Q: What chemical problem does this site on the EcsC family protein from Adonisia turfae pose?

A: It is a largely hydrophobic surface of helices and loops, dotted with polar and charged groups. A binder has to cover the greasy parts without stranding those groups away from water. All structures here, and every gain, loss or lack of change in affinity, are computed estimates rather than measurements.

Q: The target sequence is: MSGEKALADLFEKAFDTLDPQEIKKAVDEHGIDKFISRCAKRSAIIGGICGAGGLTTGLLGLPFDVWNNVIQQFRVTLGVIYHQRGICSVGFHDFMKIVGVSVGVETGASVTSTVMLLIAFQILTRLGVSNVAGAVPITGSVVRGSVNYAFISGIGAAVKAIDMNAF

The starting minibinder, with three helices and 65 residues, is: DKIEKLIKKLQKFQSKEAKKGGKNIDNKKFKRKLKKMLKKLIKELIKQGFDTAVQIFQVLLAALD

This is the structural model for those sequences.
């Protein structure tokens, strides 16, 4: 349970770092598609820095750009919620239901600890696989940035496809 | 190639359990099987030098304890 709780706490911390007012303003100013691409670009920039030997360690021993990918994924998700529903005051567990659907996890009525673990595993496995499937094991800012960009862009497409009215 | 097979096996297992939404999962069996798959995958990833992937999957492995 402690490792399971640590992952859940990490994801709640990522959610708590979001600035809903900044996200609202950014979506209003740029539109949802450009907002998503800007989040993907942020992930690409951090990926480039980490690939060049910059920031190395984040929370729970994850590379910092992996952590930043979770944050940008959450920004995109909240931005799409705002775009489709006109609100950005969403509780963590309701937010994670939408995150779960975007990565193929059935949540049912509530996000239990087991469901949270499944969501975390889907997210982190996709990131881990992305760092193998598209890359040679070399130091490379461009390769790592491209992986991070594609991850966030894909999340944006997945979340946009969710019928928010069913929630 | 060996990594590819391990990844496919892991992803198939995870996707199957994700569709169940935790309703019918024996949590202990799920964790035990996933732990075995992760250990094999991490060993091969270390051998081939996929450092970022190793770090990510090691966090997942630790979460099963």
């Amino acid at each position: 349970m402690s490792g399971e709780k640590a992952l859940a706490d990490l994801f709640e911390k990522a959610f708590d770092t979001l600035d809903p007012q900044e996200i609202k303003k950014a979506v209003d100013e740029h539109g949802i598609d450009k907002f998503i691409s800007r989040c993907a670009k942020r992930s690409a920039i951090i990926g480039g820095i980490c690939g060049a030997g910059g920031l190395t360690t984040g929370l729970l021993g994850l590379p910092f750009d992996v952590w930043n990918n979770v944050i940008q994924q959450f920004r995109v998700t909240l931005g799409v919620i705002y775009h489709q529903r006109g609100i950005c005051s969403v509780g963590f567990h309701d937010f994670m239901k939408i995150v779960g659907v975007s990565v193929g996890v059935e949540t049912g009525a509530s996000v239990t600890s087991t469901v949270m673990l499944l969501i975390a595993f889907q997210i982190l496995t996709r990131l881990g696989v992305s760092n193998v499937a598209g890359a040679v094991p070399i130091t490379g800012s461009v390769v790592r940035g491209s992986v991070n960009y594609a991850f966030i862009s894909g999340i944006g497409a997945a979340v946009k496809a969710i019928d928010m009215n069913a929630f | 190639d060996k990594i590819e097979k391990l990844i496919k096996k892991l992803q198939k297992f995870q996707s199957k359990e994700a569709k169940k939404g935790g309703k019918n999962i024996d949590n202990k069996k799920f964790k035990r099987k996933l732990k075995k798959m992760l250990k094999k995958l991490i060993k091969e990833l270390i051998k081939q030098g996929f450092d970022t992937a190793v770090q990510i999957f090691q966090v997942l492995l630790a979460a099963l304890d």

Substitutions are always in the binder, and each design is built on and compared with the reference, the best design so far. What does K19E+A63D do?

A: It is expected to reduce affinity sharply, and no reliable binding pose emerges. Binder K19, in helix 1, only grazed the target. Binder A63, in helix 3, sat against target L7 and F121, with a backbone hydrogen bond to target E4. Aspartate there would put charge beside hydrophobic groups and another acid, a plausible cause, though K19E may contribute.

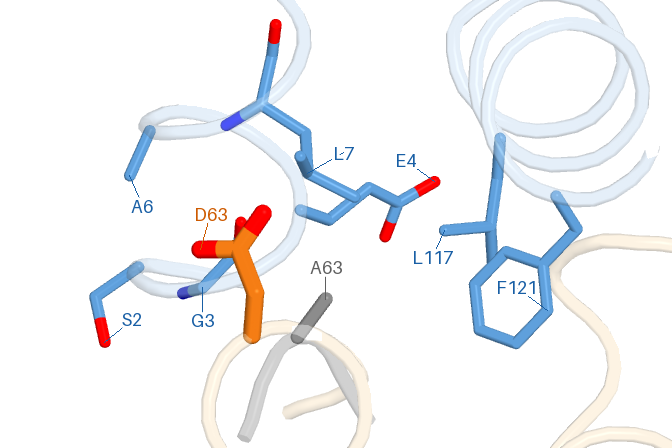
A63D is laid onto the earlier pose near target E4, L7 and F121, with the old side chain gray, the new one orange and target residues blue. The close-ups each come from a single predicted structure, whose polar contacts are dashed; the description keeps to bonds found in a majority of the models.

Q: What about L34P+V59L?

A: This is a poorer predicted binder. Position 34 still touches target F121, but proline lacks a backbone NH and may disturb helix 2. In helix 3, the larger L59 keeps target L62 and trades L60 for L124. Binder A63 also loses its backbone hydrogen bond. Either substitution could be responsible.

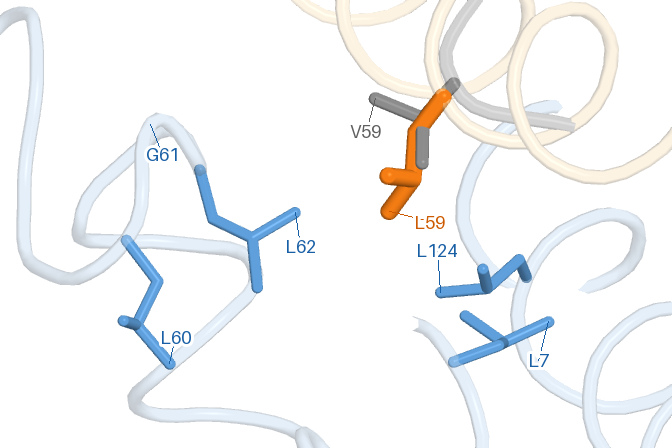
V59L is shown with target L60, L62 and L124.

Q: And I3A+T52E?

A: Predicted affinity is essentially unchanged. Binder I3 hardly reached the target. At the start of helix 3, E52 replaces threonine's hydrogen bond to target R144 with a salt bridge, but also lies near the negative target D65. Attraction and repulsion may cancel.

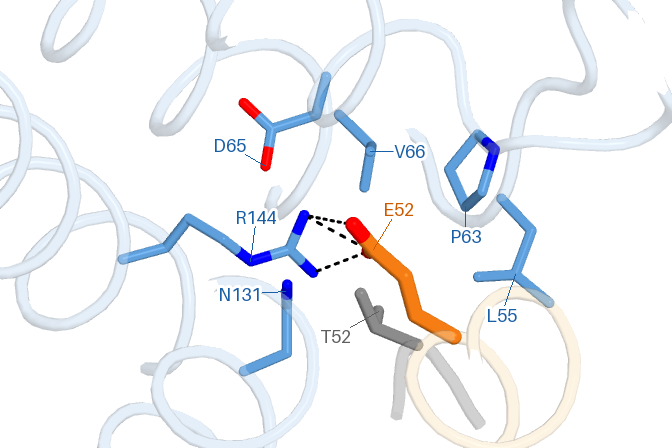
T52E is shown with target D65, N131 and R144.

Q: What happens with E4A?

A: It is expected to hurt. Neither glutamate nor alanine at this helix 1 position has a lasting target contact. Elsewhere, binder T52 loses its hydrogen bond to target R144 and some packing shifts, but no direct contact explains the result.

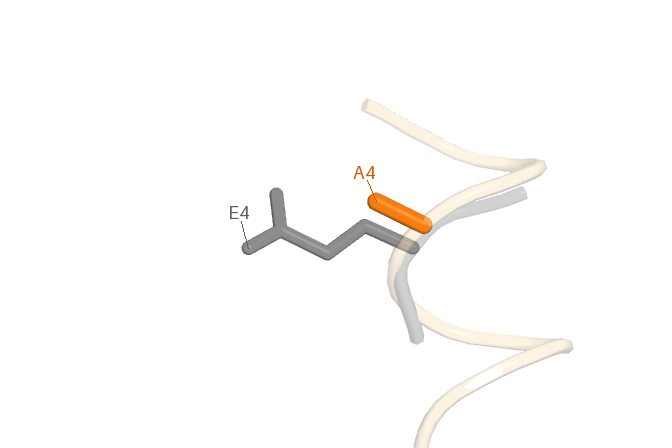
E4A is shown, with no target residue close enough to draw.

Q: How does K19R+T52Y fare?

A: It is expected to enhance affinity and becomes the reference. Binder R19 remains as peripheral as the lysine. Binder Y52 keeps target N131 and R144, adds packing against L55, P63, D65 and V66, and hydrogen-bonds to D65 instead of R144. A broad ring tipped with a hydroxyl suits this mixed patch, making tyrosine the likelier source, although it is not isolated. Binder Q55 also gains hydrogen bonds to target T57 and the G61 backbone.

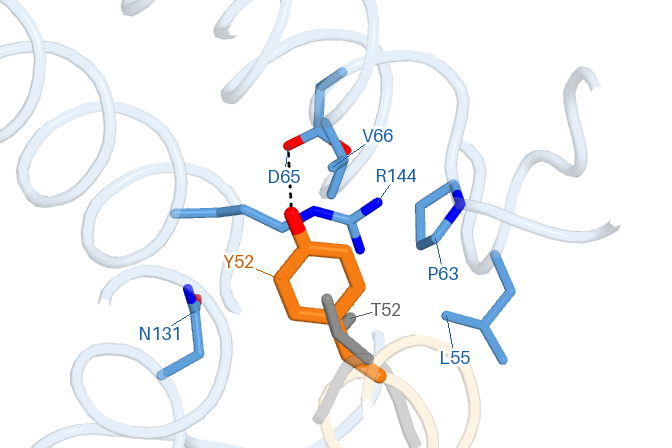
T52Y is shown with target P63, D65, V66, N131 and R144.

Q: What does D51P do?

A: No real change in affinity is expected, so the reference stays. Binder D51 only brushed target L55, and proline makes no persistent contact. This is the beginning of helix 3, where proline is usually easier to accommodate than in mid-helix.

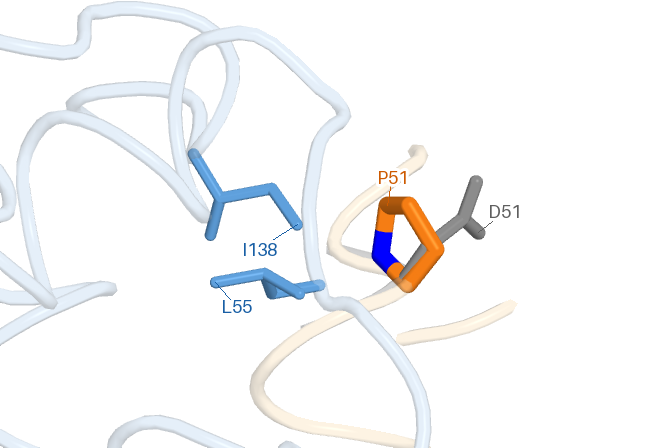
D51P is shown with target L55 and I138.

Q: And F57M+L64I?

A: The design is about as good a predicted binder as the reference, and is not kept. In helix 3, M57 covers target T125 and G128 as phenylalanine did, while I64 keeps target F121 and adds L117. Both remain hydrophobic, apparently preserving enough of the fit.

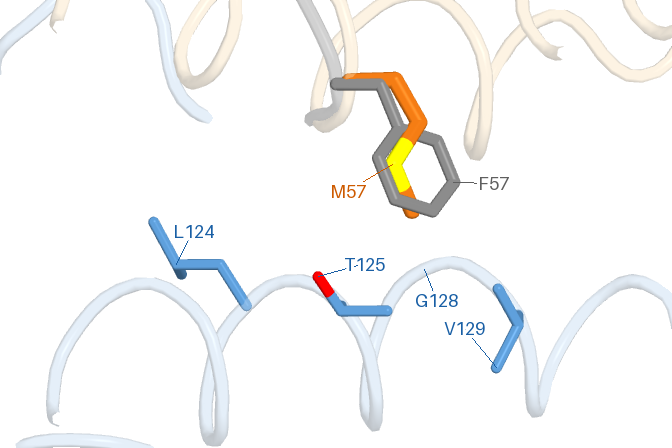
F57M is shown with target T125 and G128.

Q: What about Q14V+Y52E?

A: The pair is expected to hurt badly. In helix 1, V14 still touches target F121 but cannot make glutamine's hydrogen bonds to target T125 and the F121 backbone. Binder E52 gains a salt bridge to target R144 and a hydrogen bond to N131, but gives up tyrosine's contacts with D65 and V66. Binder Q55 loses its hydrogen bonds too. The new polar contacts do not seem to cover these combined losses.

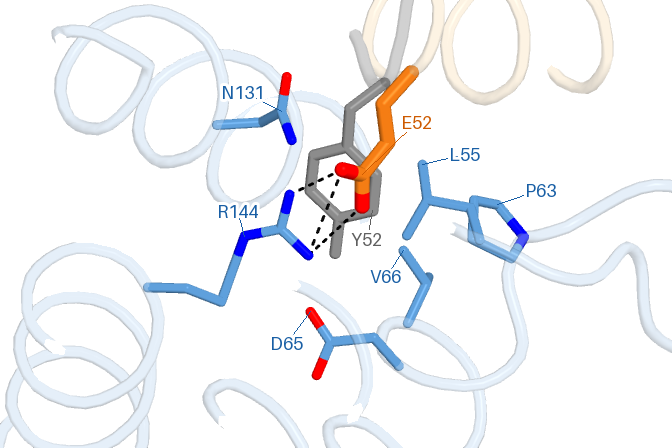
Y52E is shown with target D65, V66, N131 and R144.

Q: What comes of I25V?

A: It gives a better predicted binder, which becomes the reference. In the loop between helices 1 and 2, valine rests on target T114 just as isoleucine did, and the distant binder F57 gains target V129. The smaller side chain may let the binder settle differently, but the local contacts offer no clear explanation.

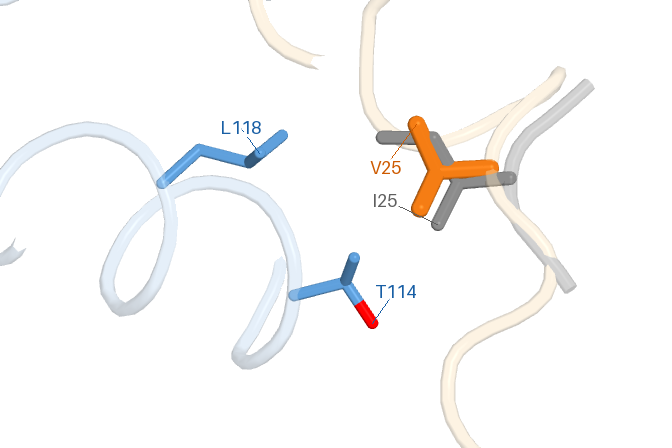
I25V is shown with target T114 and L118.

Q: And E4A+L34V?

A: Together they are expected to help, and both are carried forward. Binder position 4 still has no lasting contact, and V34 meets target F121 as leucine did. Binder Q11 gains target V129, and binder Q55 hydrogen-bonds to the target T56 backbone. Since E4A alone was expected to hurt, L34V is a tempting explanation, but the background has changed and valine is not isolated.

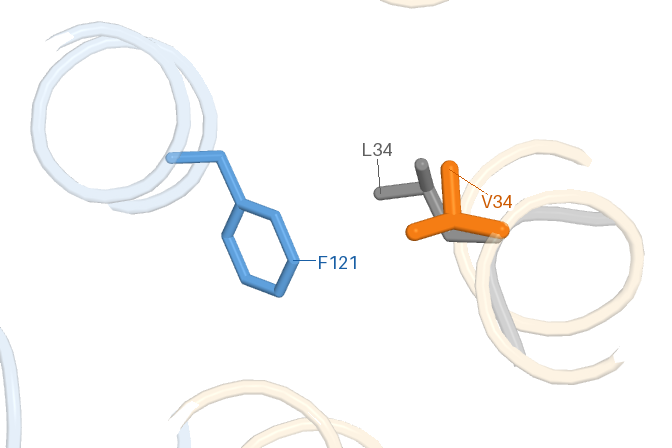
L34V is shown with target F121.

Q: What does Q14V+A53P do?

A: It is expected to reduce affinity. Binder V14 touches target F121 and Q122, but glutamine's hydrogen bond to target T125 is gone, as is a backbone bond to target Q122. Binder A53 was marginal, whereas proline contacts target N131 and V132, though it may distort the first turn of helix 3. Binder Q55 also loses bonds to target T56 and T57. The two effects cannot be separated here.

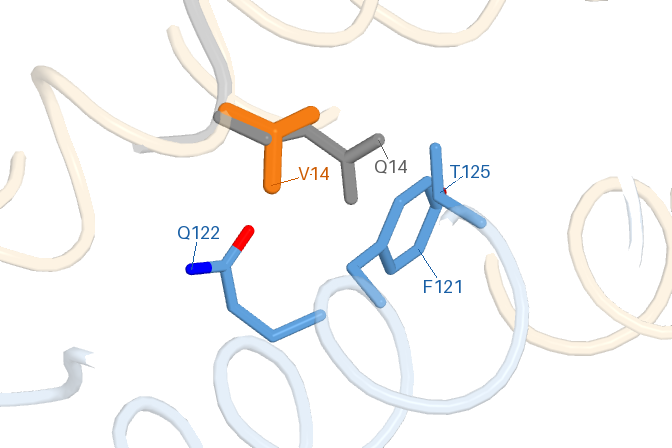
Q14V is shown with target F121, Q122 and T125.

Q: How about Q55S?

A: It is expected neither to help nor to hurt, and the reference stands. Serine in helix 3 keeps contact with target P63 but loses the hydrogen bonds to target T57 and the T56 and G61 backbones. Those bonds may add little net stability, perhaps because water serves the target loop equally well.

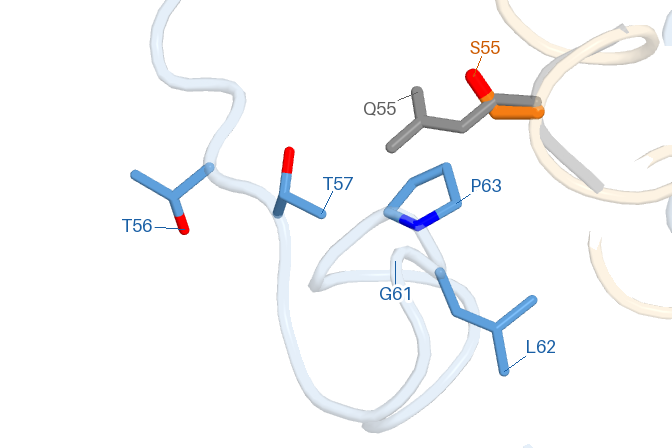
Q55S is shown with target T56, T57, G61 and P63.

Q: And Q14V alone?

A: The result is a poorer predicted binder. Valine keeps only target F121, losing the packing and hydrogen bond at T125 and the backbone bond to Q122. Binder A63 also loses its backbone bond to target E4. With the substitution isolated, glutamine's reach and polar tip appear useful, and valine probably contributed to both earlier declines that included it.

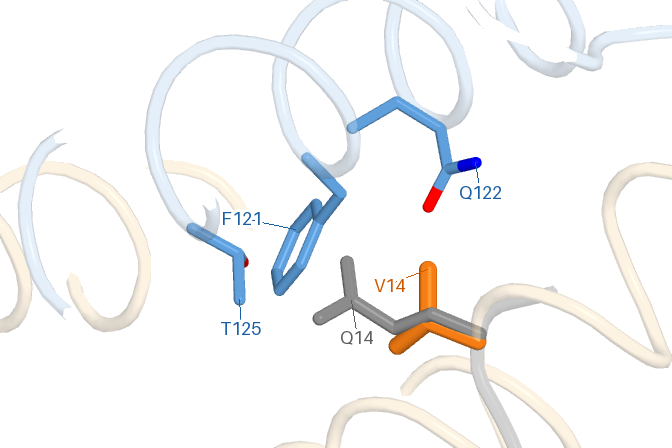
Q14V is shown on its own with target F121, Q122 and T125.

Q: What happens with V34A+Q55M?

A: Affinity is expected to fall. Binder A34 still touches target F121, with less surface to offer. Binder M55 exchanges hydrogen bonds for packing on target L55 and T57, and keeps P63. Serine lost those bonds without a predicted penalty, so the smaller alanine or methionine's nonpolar bulk is the likelier cause.

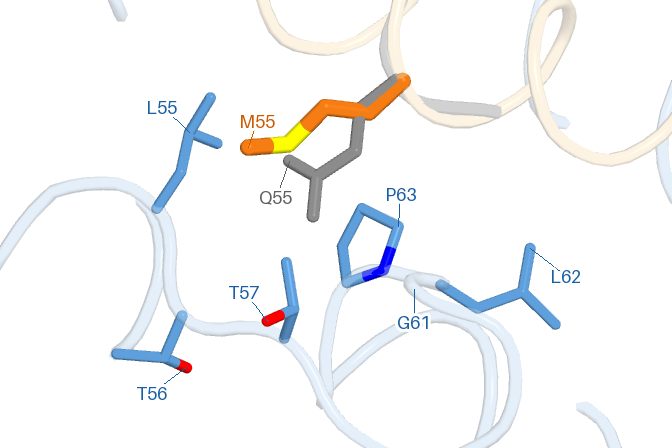
Q55M is shown with target L55, T57 and P63.

Q: What about L10V+L60M?

A: Predicted binding stays about level, so neither is kept. In helix 1, L10 just skimmed target T125, and valine has no stable contact. In helix 3, M60 retains target F121 and L124 and adds T125. Flexible, hydrophobic methionine seems an adequate stand-in for leucine.

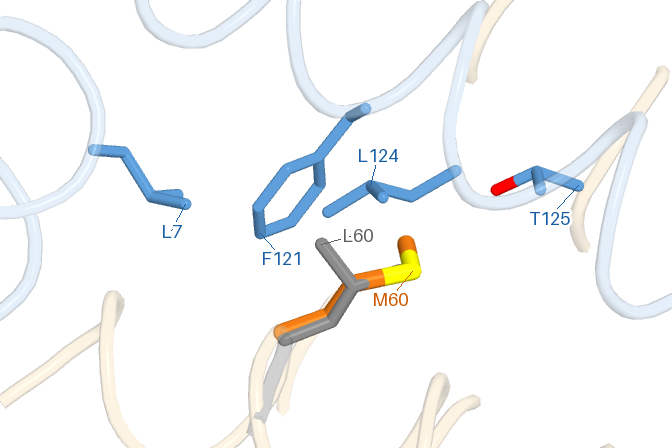
L60M is shown with target F121, L124 and T125.

Q: And G22S+F57L?

A: This design is expected to hurt binding. Binder S22 adds contact with target V115, though replacing glycine may restrict its loop. Binder L57 only grazes target T125, where phenylalanine covered T125, G128 and V129. Since methionine kept contact in a neutral design, reach may matter more than aromaticity, but the serine could share responsibility.

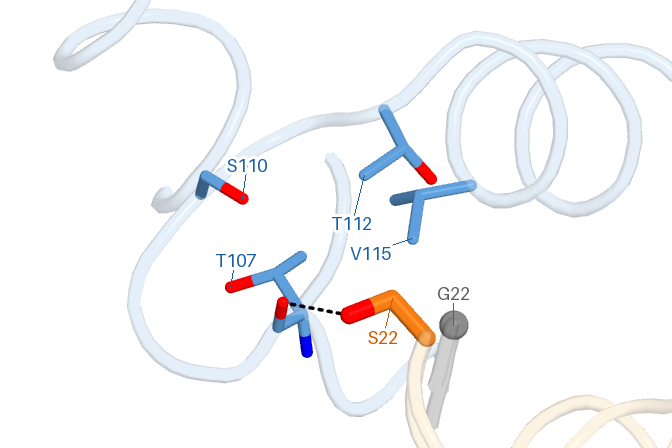
G22S is shown with target T112 and V115.

Q: How does L10R+L45Q fare?

A: It is a much poorer predicted binder, with no dependable pose. Binder L45, in helix 2, lay against target V132, and glutamine would bring a polar amide to that greasy spot. Arginine adds bulk and charge at position 10, which had little target contact. Either might also disrupt the binder's own core.

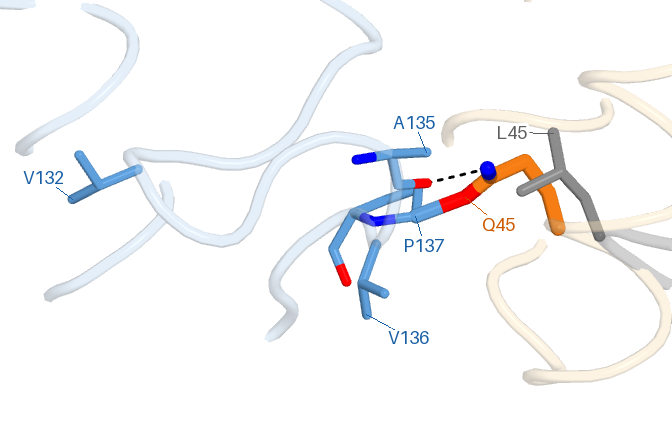
L45Q is shown with target V132, A135, V136 and P137.

Q: Which design is best overall?

A: The one carrying E4A+K19R+I25V+L34V+T52Y. It is a far better predicted binder than the start, and its interface is modelled with confidence.

Its sequence is: DKIAKLIKKLQKFQSKEARKGGKNVDNKKFKRKVKKMLKKLIKELIKQGFDYAVQIFQVLLAALD

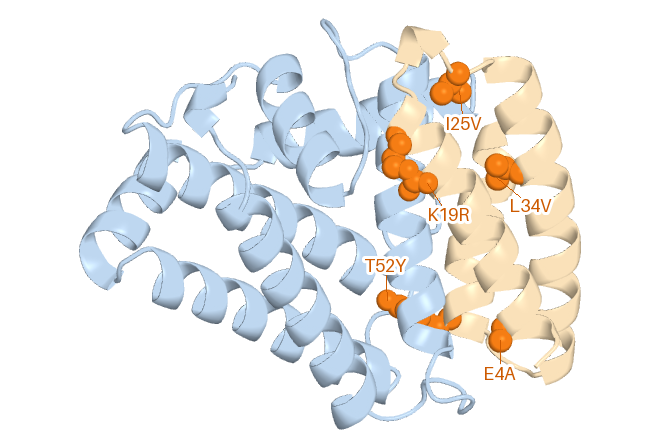
The final complex has the target in pale blue, the binder in pale orange and side chains that differ from the start as orange spheres.

Q: What does this target want from a binder?

A: The predictions favor hydrophobic cover for target F121 and L124, supplied by binder V34, L38, I56, L60 and L64, with small A63 beside target L7. Binder I7, L45 and F50 surround target V132, and position 57 seems to need a long hydrophobe such as phenylalanine or methionine.

Polar groups are favored selectively: glutamine at binder 14 for target T125, and tyrosine at 52 to span the patch around target D65 and R144. Valine is preferred to isoleucine at binder 25, while 51 tolerates proline and 55 tolerates serine.

The predictions argue against Q14V directly. From paired substitutions, and so less certainly, they also discourage charge at binder 10 or 63, a polar residue at 45, proline or alanine at 34, and giving up Y52 for a salt bridge.